Minibinder designs against a phage gp6-like head-tail connector protein

A methionine sits in the middle of the site on this phage gp6-like head-tail connector protein, a flexible, greasy side chain on a helix otherwise rich in aspartate and glutamate. Beyond that helix, the chain ends in an acidic tail.

Target sequence: MTVELADLKISLRVDIDTDNDILQSYIDSAVAFLKNAIGADDANNTFYSRSDVSPLFDTATLALAGAYYSNRSALTNISAVPVPLVSDNIIDQLRMIWEDWQLSLETTTGDNDGD

Starting binder, 94 residues: MSLREKILRRIDRWYEWMRERHGGTASPEDLEYLDEYYRIAQRVLEENPSLDDALAEAERKFAALPGLESALASIIRRSFYYLAILRARRLRRQ

Structure prediction before any mutation:
């Protein structure tokens, strides 16, 4: 599942279309920020599509994009918006899962696996 | 690179990442908790004669550590269990 504009609008109780373009840009910015913090996916989008990853990632995305929206009139750019605690905690958890996924790739792709 | 060495490398990378991310902001207690988990993981994997023995010892030592009540301490505990113990047990069962 991926965070869609409608999901964010429901979460924020926004019922008008005036802000659709900026809300979408907040989603895109949140996704980019989170993936940069956690780690890169492969060409097939295997990591972020995992059932143990996507719900956490979507929760973090909604929280962060919502924070961008809530602070939009007080700030001139979103890089100054504090990351919500829930998003930070999710980043830490997903980074650990990402490292585990990297380990599985090394053991599956024929790297030396003796022990 | 052996499976044990691969596990150690991932623990090292995750630890360094956590230190860089939280080192300027986390409490001294949280940082000491992170460091203690890391030291245990390294020692157990280096000192035991087999991966199975190392993982069993790591599980026992992590379970014996006192609980620290911060959100970060909770993440540290879950991260080390997941990375060192649960993943290696799944790979071994293959």
């Amino acid at each position: 599942m991926t965070v869609e504009l409608a999901d964010l609008k429901i979460s924020l109780r926004v019922d008008i279309d005036t802000d659709n373009d900026i809300l979408q840009s907040y989603i895109d910015s949140a996704v980019a920020f989170l993936k940069n913090a956690i780690g890169a996916d492969d060409a097939n989008n295997t990591f972020y599509s995992r059932s143990d990853v996507s719900p956490l990632f979507d929760t973090a995305t909604l929280a962060l994009a919502g924070a961008y929206y809530s602070n939009r009139s007080a700030l001139t750019n979103i890089s100054a918006v504090p990351v919500p605690l829930v998003s930070d905690n999710i980043i830490d958890q997903l980074r650990m899962i990402w490292e585990d996924w990297q380990l599985s790739l090394e053991t599956t792709t024929g790297d030396n696996d003796g022990d | 690179m052996s499976l044990r060495e691969k596990i150690l490398r991932r623990i090292d990378r995750w630890y360094e990442w956590m230190r860089e991310r939280h080192g300027g902001t986390a409490s001294p207690e949280d940082l000491e908790y992170l460091d203690e988990y890391y030291r245990i993981a390294q020692r157990v994997l280096e000192e035991n004669p087999s991966l199975d023995d190392a993982l069993a010892e790591a599980e026992r030592k992590f379970a014996a550590l006192p609980g620290l009540e911060s959100a970060l301490a909770s993440i540290i505990r879950r991260s080390f269990y997941y990375l060192a113990i649960l993943r290696a047990r799944r790979l071994r069962r293959q």

The binder's helices 1 and 4 lie against the target's helix, with binder residues Trp14, Ser79, Tyr82 and Leu83 gathered around the target's Met96. Structures and binding effects here are all model predictions, and experiments might show something different. Every edit is to the binder, and each design is built on and compared with the incumbent, the best sequence so far.

Met1Ile + Arg13Lys + Ala71Thr is predicted to be neutral for binding. Met1 only grazes the target's Asn112 and Asp113, and isoleucine makes no lasting contact. Lys13 and Thr71 stay as marginal as their predecessors, near the target's Glu99 and Asn89 respectively. The binder's Arg9 loses its salt bridge to the target's Glu106 without evident cost. The starting sequence remains the incumbent.

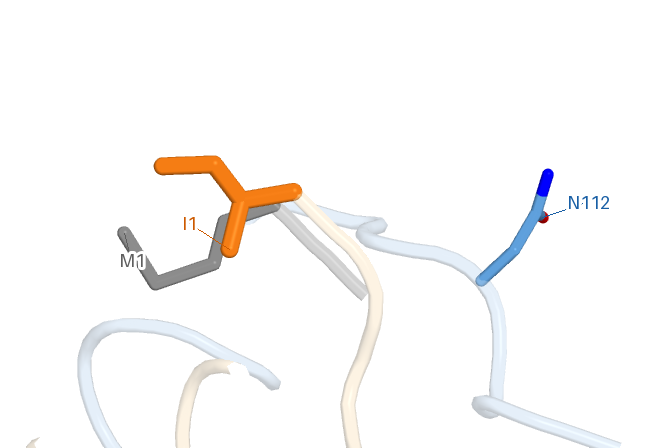
Met1Ile near the target's Asn112, with the old side chain in gray, the new one in orange and target residues in blue. Throughout, dashed lines are the polar contacts of just the one model drawn; some don't hold up in repeat predictions, and the text doesn't count them.

With Leu3His + Arg21Val + Ser79Pro, the complex is predicted to bind far less tightly than the incumbent. The variant has no reliable placement on the target, so only the old contacts can be read. Leu3 is peripheral, Arg21 forms salt bridges with the target's Asp88 and Asp92, and Ser79 rests against Met96. Proline lacks the backbone NH that a helix needs, so a distorted helix 4 is a plausible cause, though the edits cannot be separated. None is kept.

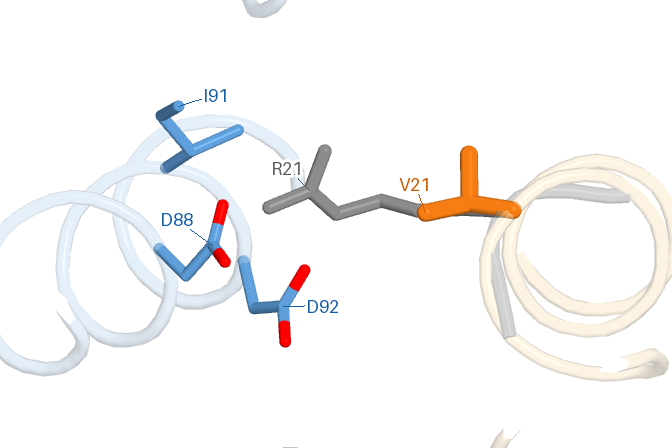
Arg21Val, with the variant laid onto the earlier design's pose, beside the target's Asp88, Ile91 and Asp92.

Once Arg10His is in the sequence, predicted affinity is higher. Arg10, in helix 1, forms salt bridges with the target's Glu99 and Glu106. Histidine hydrogen-bonds to both, adds a bond to the Glu99 backbone and still lies against Gln102 and Leu103. The binder's Arg13 now pairs with Glu99 too. The compact ring probably fits between the glutamates better while leaving room for its neighbor. This design becomes the incumbent.

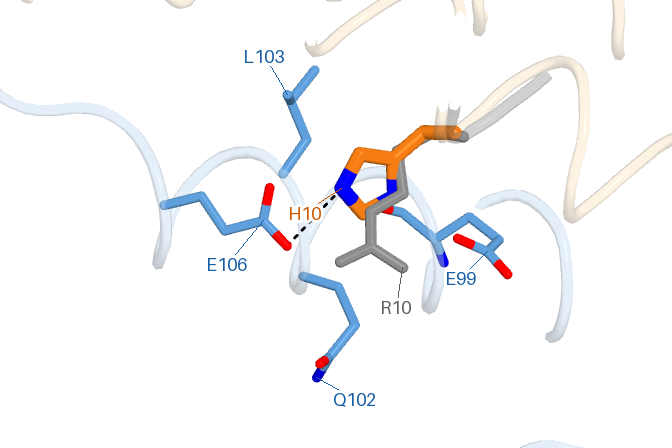
Arg10His among the target's Glu99, Gln102, Leu103 and Glu106.

The computed effect of Trp14Tyr + Ala73Gly + Tyr82Arg on binding is favorable. Tyr14 keeps the tryptophan's packing on the target's Arg95, Met96 and Glu99, and hydrogen-bonds to the Asp92 backbone. Arg82, in helix 4, gives up contact with the target's Ile97 but stays on Met96 and forms salt bridges with Asp52 and Asp100, despite approaching the like-charged Arg50. Position 73 is off the interface. The added charge pairing may explain the gain, but no edit is isolated. All three carry forward.

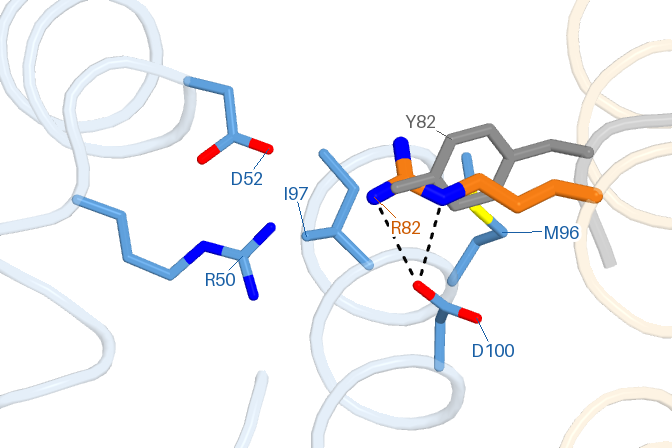
Tyr82Arg with the target's Arg50, Asp52, Met96, Ile97 and Asp100.

His10Arg + Arg82His + Leu83His is predicted to be strongly unfavorable for binding. Restoring Arg10 undoes an earlier gain, and the binder's Arg13 again lets go of the target's Glu99. His82 retains Met96 but loses the salt bridges to the target's Asp52 and Asp100, as might be expected of a shorter, mostly uncharged side chain. His83 also loses touch with Asp100 and puts a polar ring beside the methionine. These costs probably add up, and the incumbent stands.

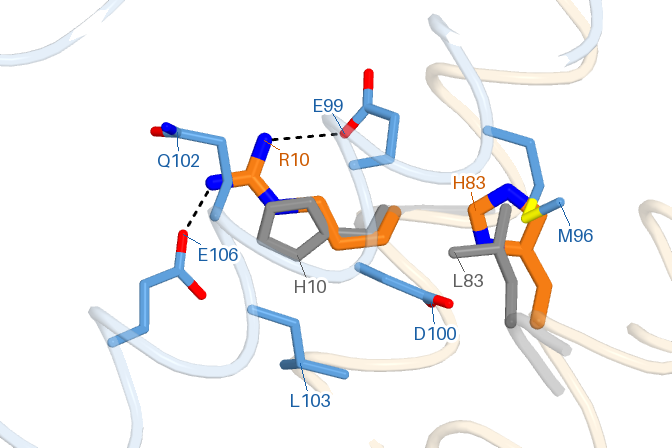
His10Arg and Leu83His with the target's Met96, Glu99, Asp100, Gln102, Leu103 and Glu106.

The Met18Leu + Arg21Met + Arg92Leu complex is modelled to bind about as tightly as the incumbent. Leu18 leans on the target's Asp92 just as methionine does, and the binder's Arg92 has little contact to lose. Met21, however, gives up all of the arginine's interactions with the target's Asp88, Ile91 and Asp92. The contacts do not explain why this costs so little, but the result suggests that losing Arg21 is not enough to account for the earlier Arg21Val design. The edits are dropped.

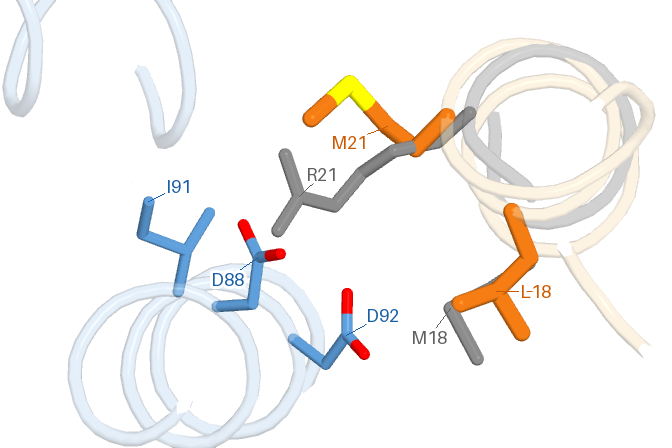
Arg21Met and Met18Leu beside the target's Asp88, Ile91 and Asp92.

With Lys6Glu + Leu83Phe in place, expected affinity is much lower. Lys6, early in helix 1, hydrogen-bonds to the backbone of the target's Glu106 and pairs with Asp111. Glutamate loses these interactions and brings a negative charge close to Glu106. Phe83 keeps Met96 but no longer packs on the target's Glu99 or Asp100. Charge repulsion and an ill-fitting ring are both reasonable suspects, and neither edit is kept.

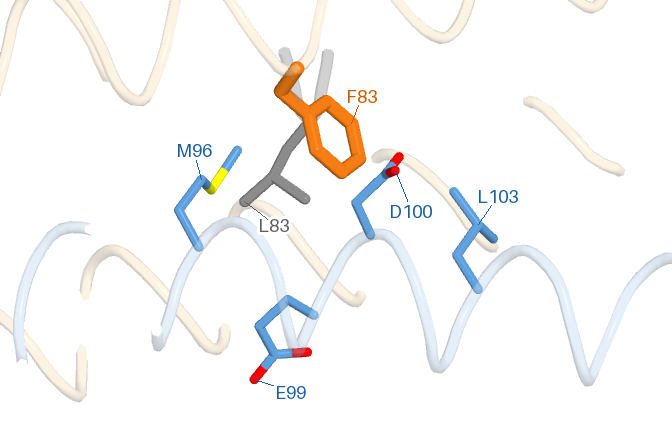
Leu83Phe with the target's Met96, Glu99, Asp100 and Leu103.

For Ser79Thr, the calculated effect on binding is essentially null. Threonine stays against the target's Met96 and, with its extra methyl group, also reaches Gln93. Elsewhere, the binder's Arg4 and Leu51 release Asp115 in the target's tail, and Tyr14 slips off Glu99. The position appears to accept either small hydroxyl side chain. The incumbent keeps serine.

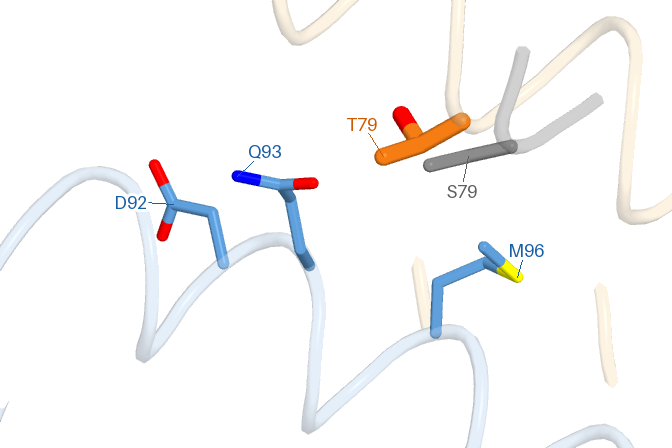
Ser79Thr beside the target's Asp92, Gln93 and Met96.

His22Arg + Gly67Arg is predicted to favor binding. His22, at the far end of helix 1, hydrogen-bonds to the target's Asp92. Arginine forms a salt bridge there instead and also hydrogen-bonds to Asn89. Arg67 lies in a loop with no persistent target contact. Position 22 offers the more direct explanation, although added positive charge at 67 could also help against so acidic a target. Both edits enter the incumbent.

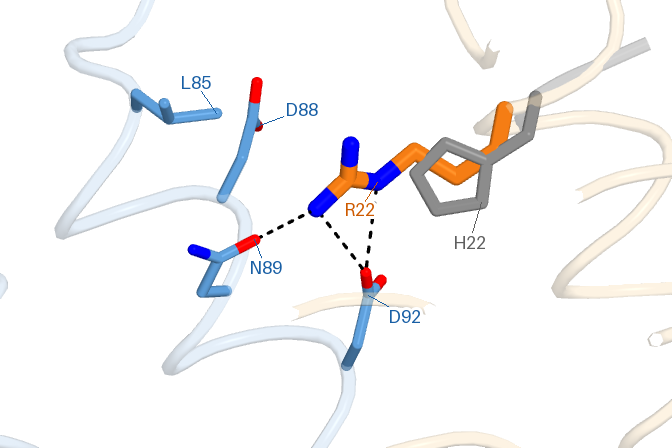
His22Arg with the target's Leu85, Asp88, Asn89 and Asp92.

The complex carrying Met1Ser + Glu5Ala + Asn48Gln is expected to be about as tight as the incumbent's. None of the original residues holds the target, and of the new ones only Ser1 brushes it, at Asp111. In helix 4, the binder's Arg78 gains contact with the target's Met96 as Leu83 loses it, and Arg82 reaches Ile97. This looks like minor repacking, and the edits are set aside.

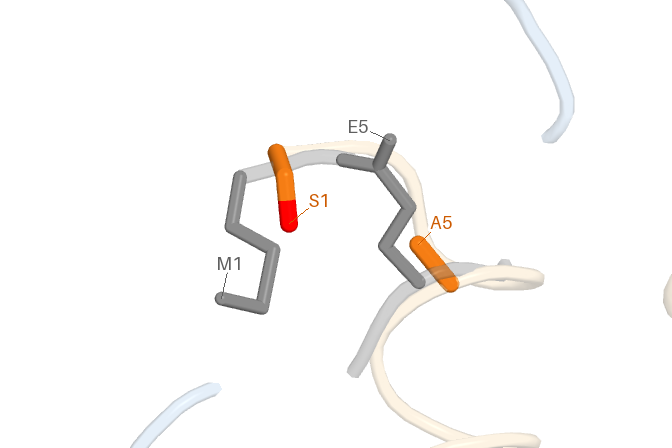
Met1Ser and Glu5Ala, with no target residue close enough to be drawn.

Once Arg4Tyr + Pro49His + Arg87Tyr is introduced, modelled affinity is lower. Tyr4 loses the arginine's salt bridge to the target's Asp115, and His49 loses the proline's faint contact with the same residue. Arg87 pairs with the target's Asp100 and lies against Leu103 and Ser104, whereas tyrosine keeps only Leu103. The binder's Arg90 takes over the Asp100 pairing, but Lys6 loses its bond to the Glu106 backbone. The cost may be spread over several of these changes. The incumbent stays.

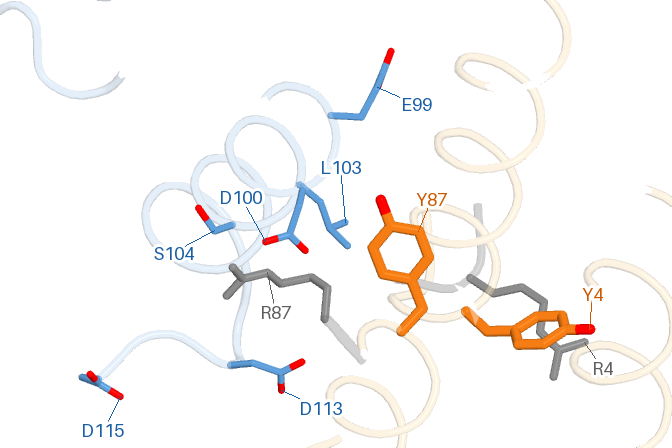
Arg87Tyr and Arg4Tyr with the target's Glu99, Asp100, Leu103, Ser104, Asp113 and Asp115.

Tyr33Ser + Arg87Ile has no clear effect on predicted binding. Position 33, in helix 2, is away from the interface. Ile87 cannot form a salt bridge, but it packs on the target's Leu103 and, unlike tyrosine, on Asp100. The binder's Arg90 pairs with Asp100 and hydrogen-bonds to Ser104, apparently covering the polar role of Arg87. Neither edit is adopted.

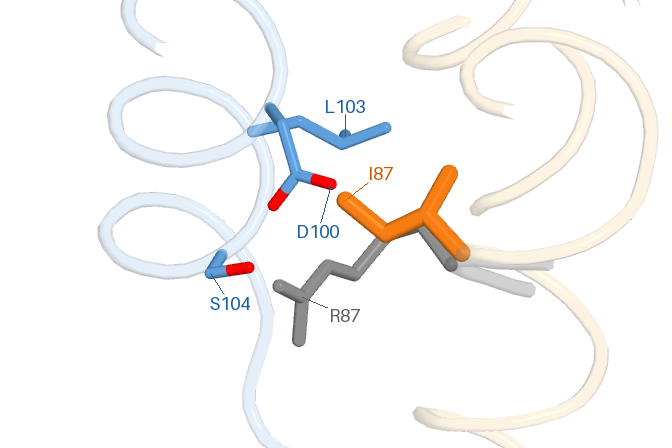
Arg87Ile beside the target's Asp100, Leu103 and Ser104.

Met1Ser alone is computed to be neutral for binding. Methionine has no stable contact here, and serine only skims the target's Asp111 and Asp113, while the binder's Lys6 settles against Asp111. The end of the chain probably contributes little, and Met1 stays.

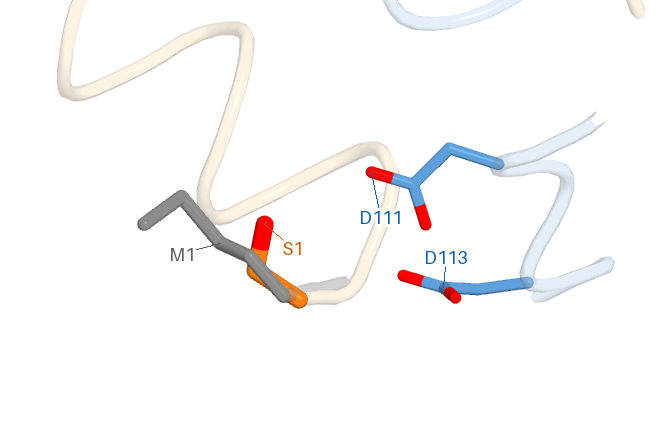
Met1Ser near the target's Asp111 and Asp113.

The complex with Arg87Ile alone is predicted to bind about as tightly as the incumbent. Isoleucine again trades the salt bridge for packing on the target's Asp100 and keeps Leu103, while the binder's Arg90 again engages Asp100 and Ser104. The charge at 87 therefore seems replaceable, at least with another arginine a turn away. Arg87 is retained.

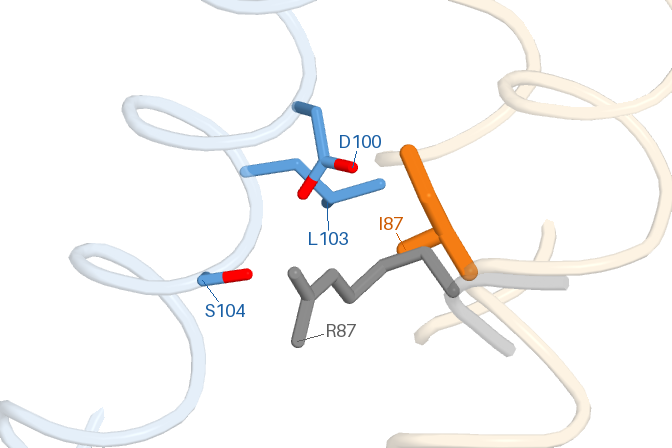
Arg87Ile with the target's Asp100, Leu103 and Ser104.

With Tyr81Phe in the sequence, expected affinity is essentially unchanged. Although it adjoins the binder's Arg82 in helix 4, neither ring makes sustained contact with the target, so removing the hydroxyl presumably takes nothing from the interface. The edit is not carried forward.

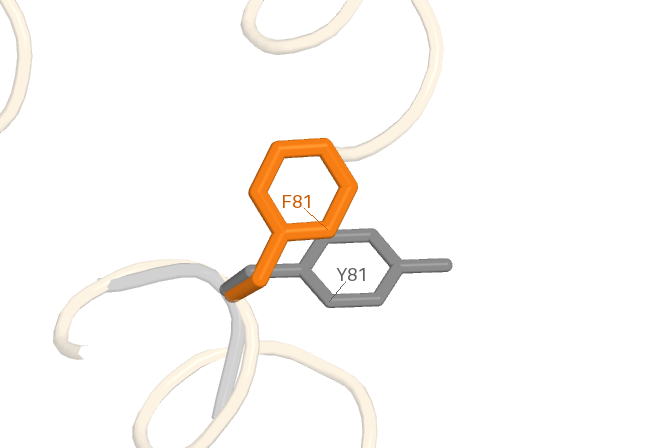
Tyr81Phe, with no target residue near enough to be drawn.

The modelled effect of Tyr14Phe + Leu51Phe + Ala88Gly on binding is about null. Phe14 loses the hydrogen bond to the target's Asp92 backbone but still packs on Arg95, Met96 and Glu99, suggesting that the ring matters more than the hydroxyl. Phe51 exchanges leucine's packing on the target's Asp113 for a glancing contact with Asp115, and the binder's position 88 is off the interface. The incumbent is unchanged.

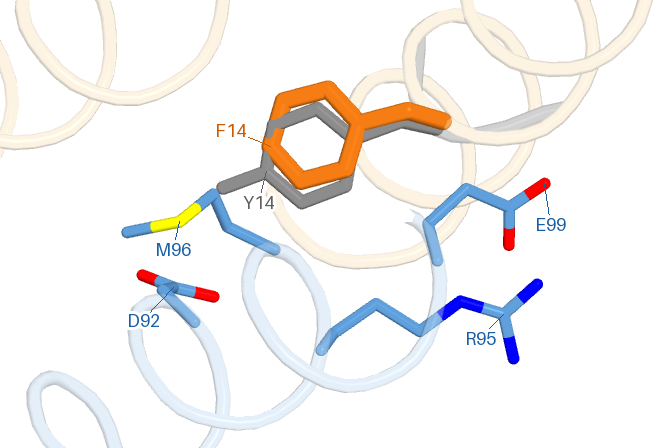
Tyr14Phe with the target's Asp92, Arg95, Met96 and Glu99.

The best design overall carries Arg10His + Trp14Tyr + His22Arg + Gly67Arg + Ala73Gly + Tyr82Arg. It is predicted to bind far better than the starting sequence, and its interface is modelled with confidence.

Final sequence: MSLREKILRHIDRYYEWMRERRGGTASPEDLEYLDEYYRIAQRVLEENPSLDDALAEAERKFAALPRLESALGSIIRRSFYRLAILRARRLRRQ

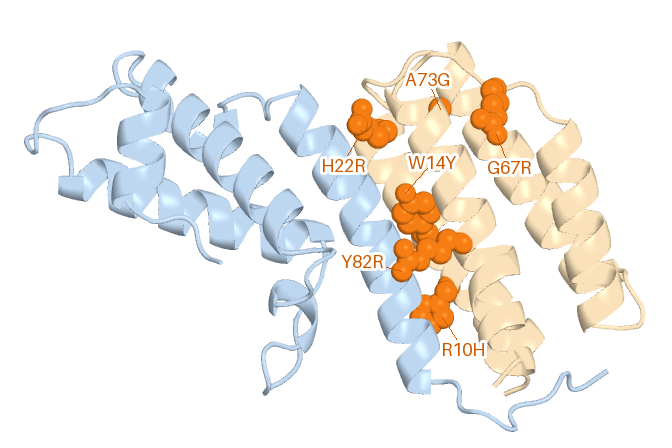
The whole final complex, with the target in pale blue, the binder in pale orange and the side chains that differ from the start as orange spheres.

The predictions favor a binder that covers the target's Met96 and meets the surrounding acids with hydrogen-bond donors and positive charge. Around the methionine, that means an aromatic ring at binder position 14, serine or threonine at 79, and leucine at 83. The binder's Trp17 and Ile75 extend the packing toward the target's Asp92, though neither is tested by an edit.

Among polar contacts, histidine at binder position 10, between the target's Glu99 and Glu106, has the clearest support because its predicted gain is isolated. Arginine at 82 facing the target's Asp100, arginine at 22 facing Asn89 and Asp92, and lysine at 6 facing Glu106 are also favored, with evidence from combined edits only. Not every salt bridge appears necessary, since the binder tolerates methionine at 21 and isoleucine at 87, and contacts with the target's tail come and go.

The predictions argue against proline within helix 4, negative charge at binder position 6, histidine at 82, a ring in place of Leu83, and tyrosines at 4 and 87. Each of these appears only alongside other edits, so its own share of the predicted loss remains uncertain.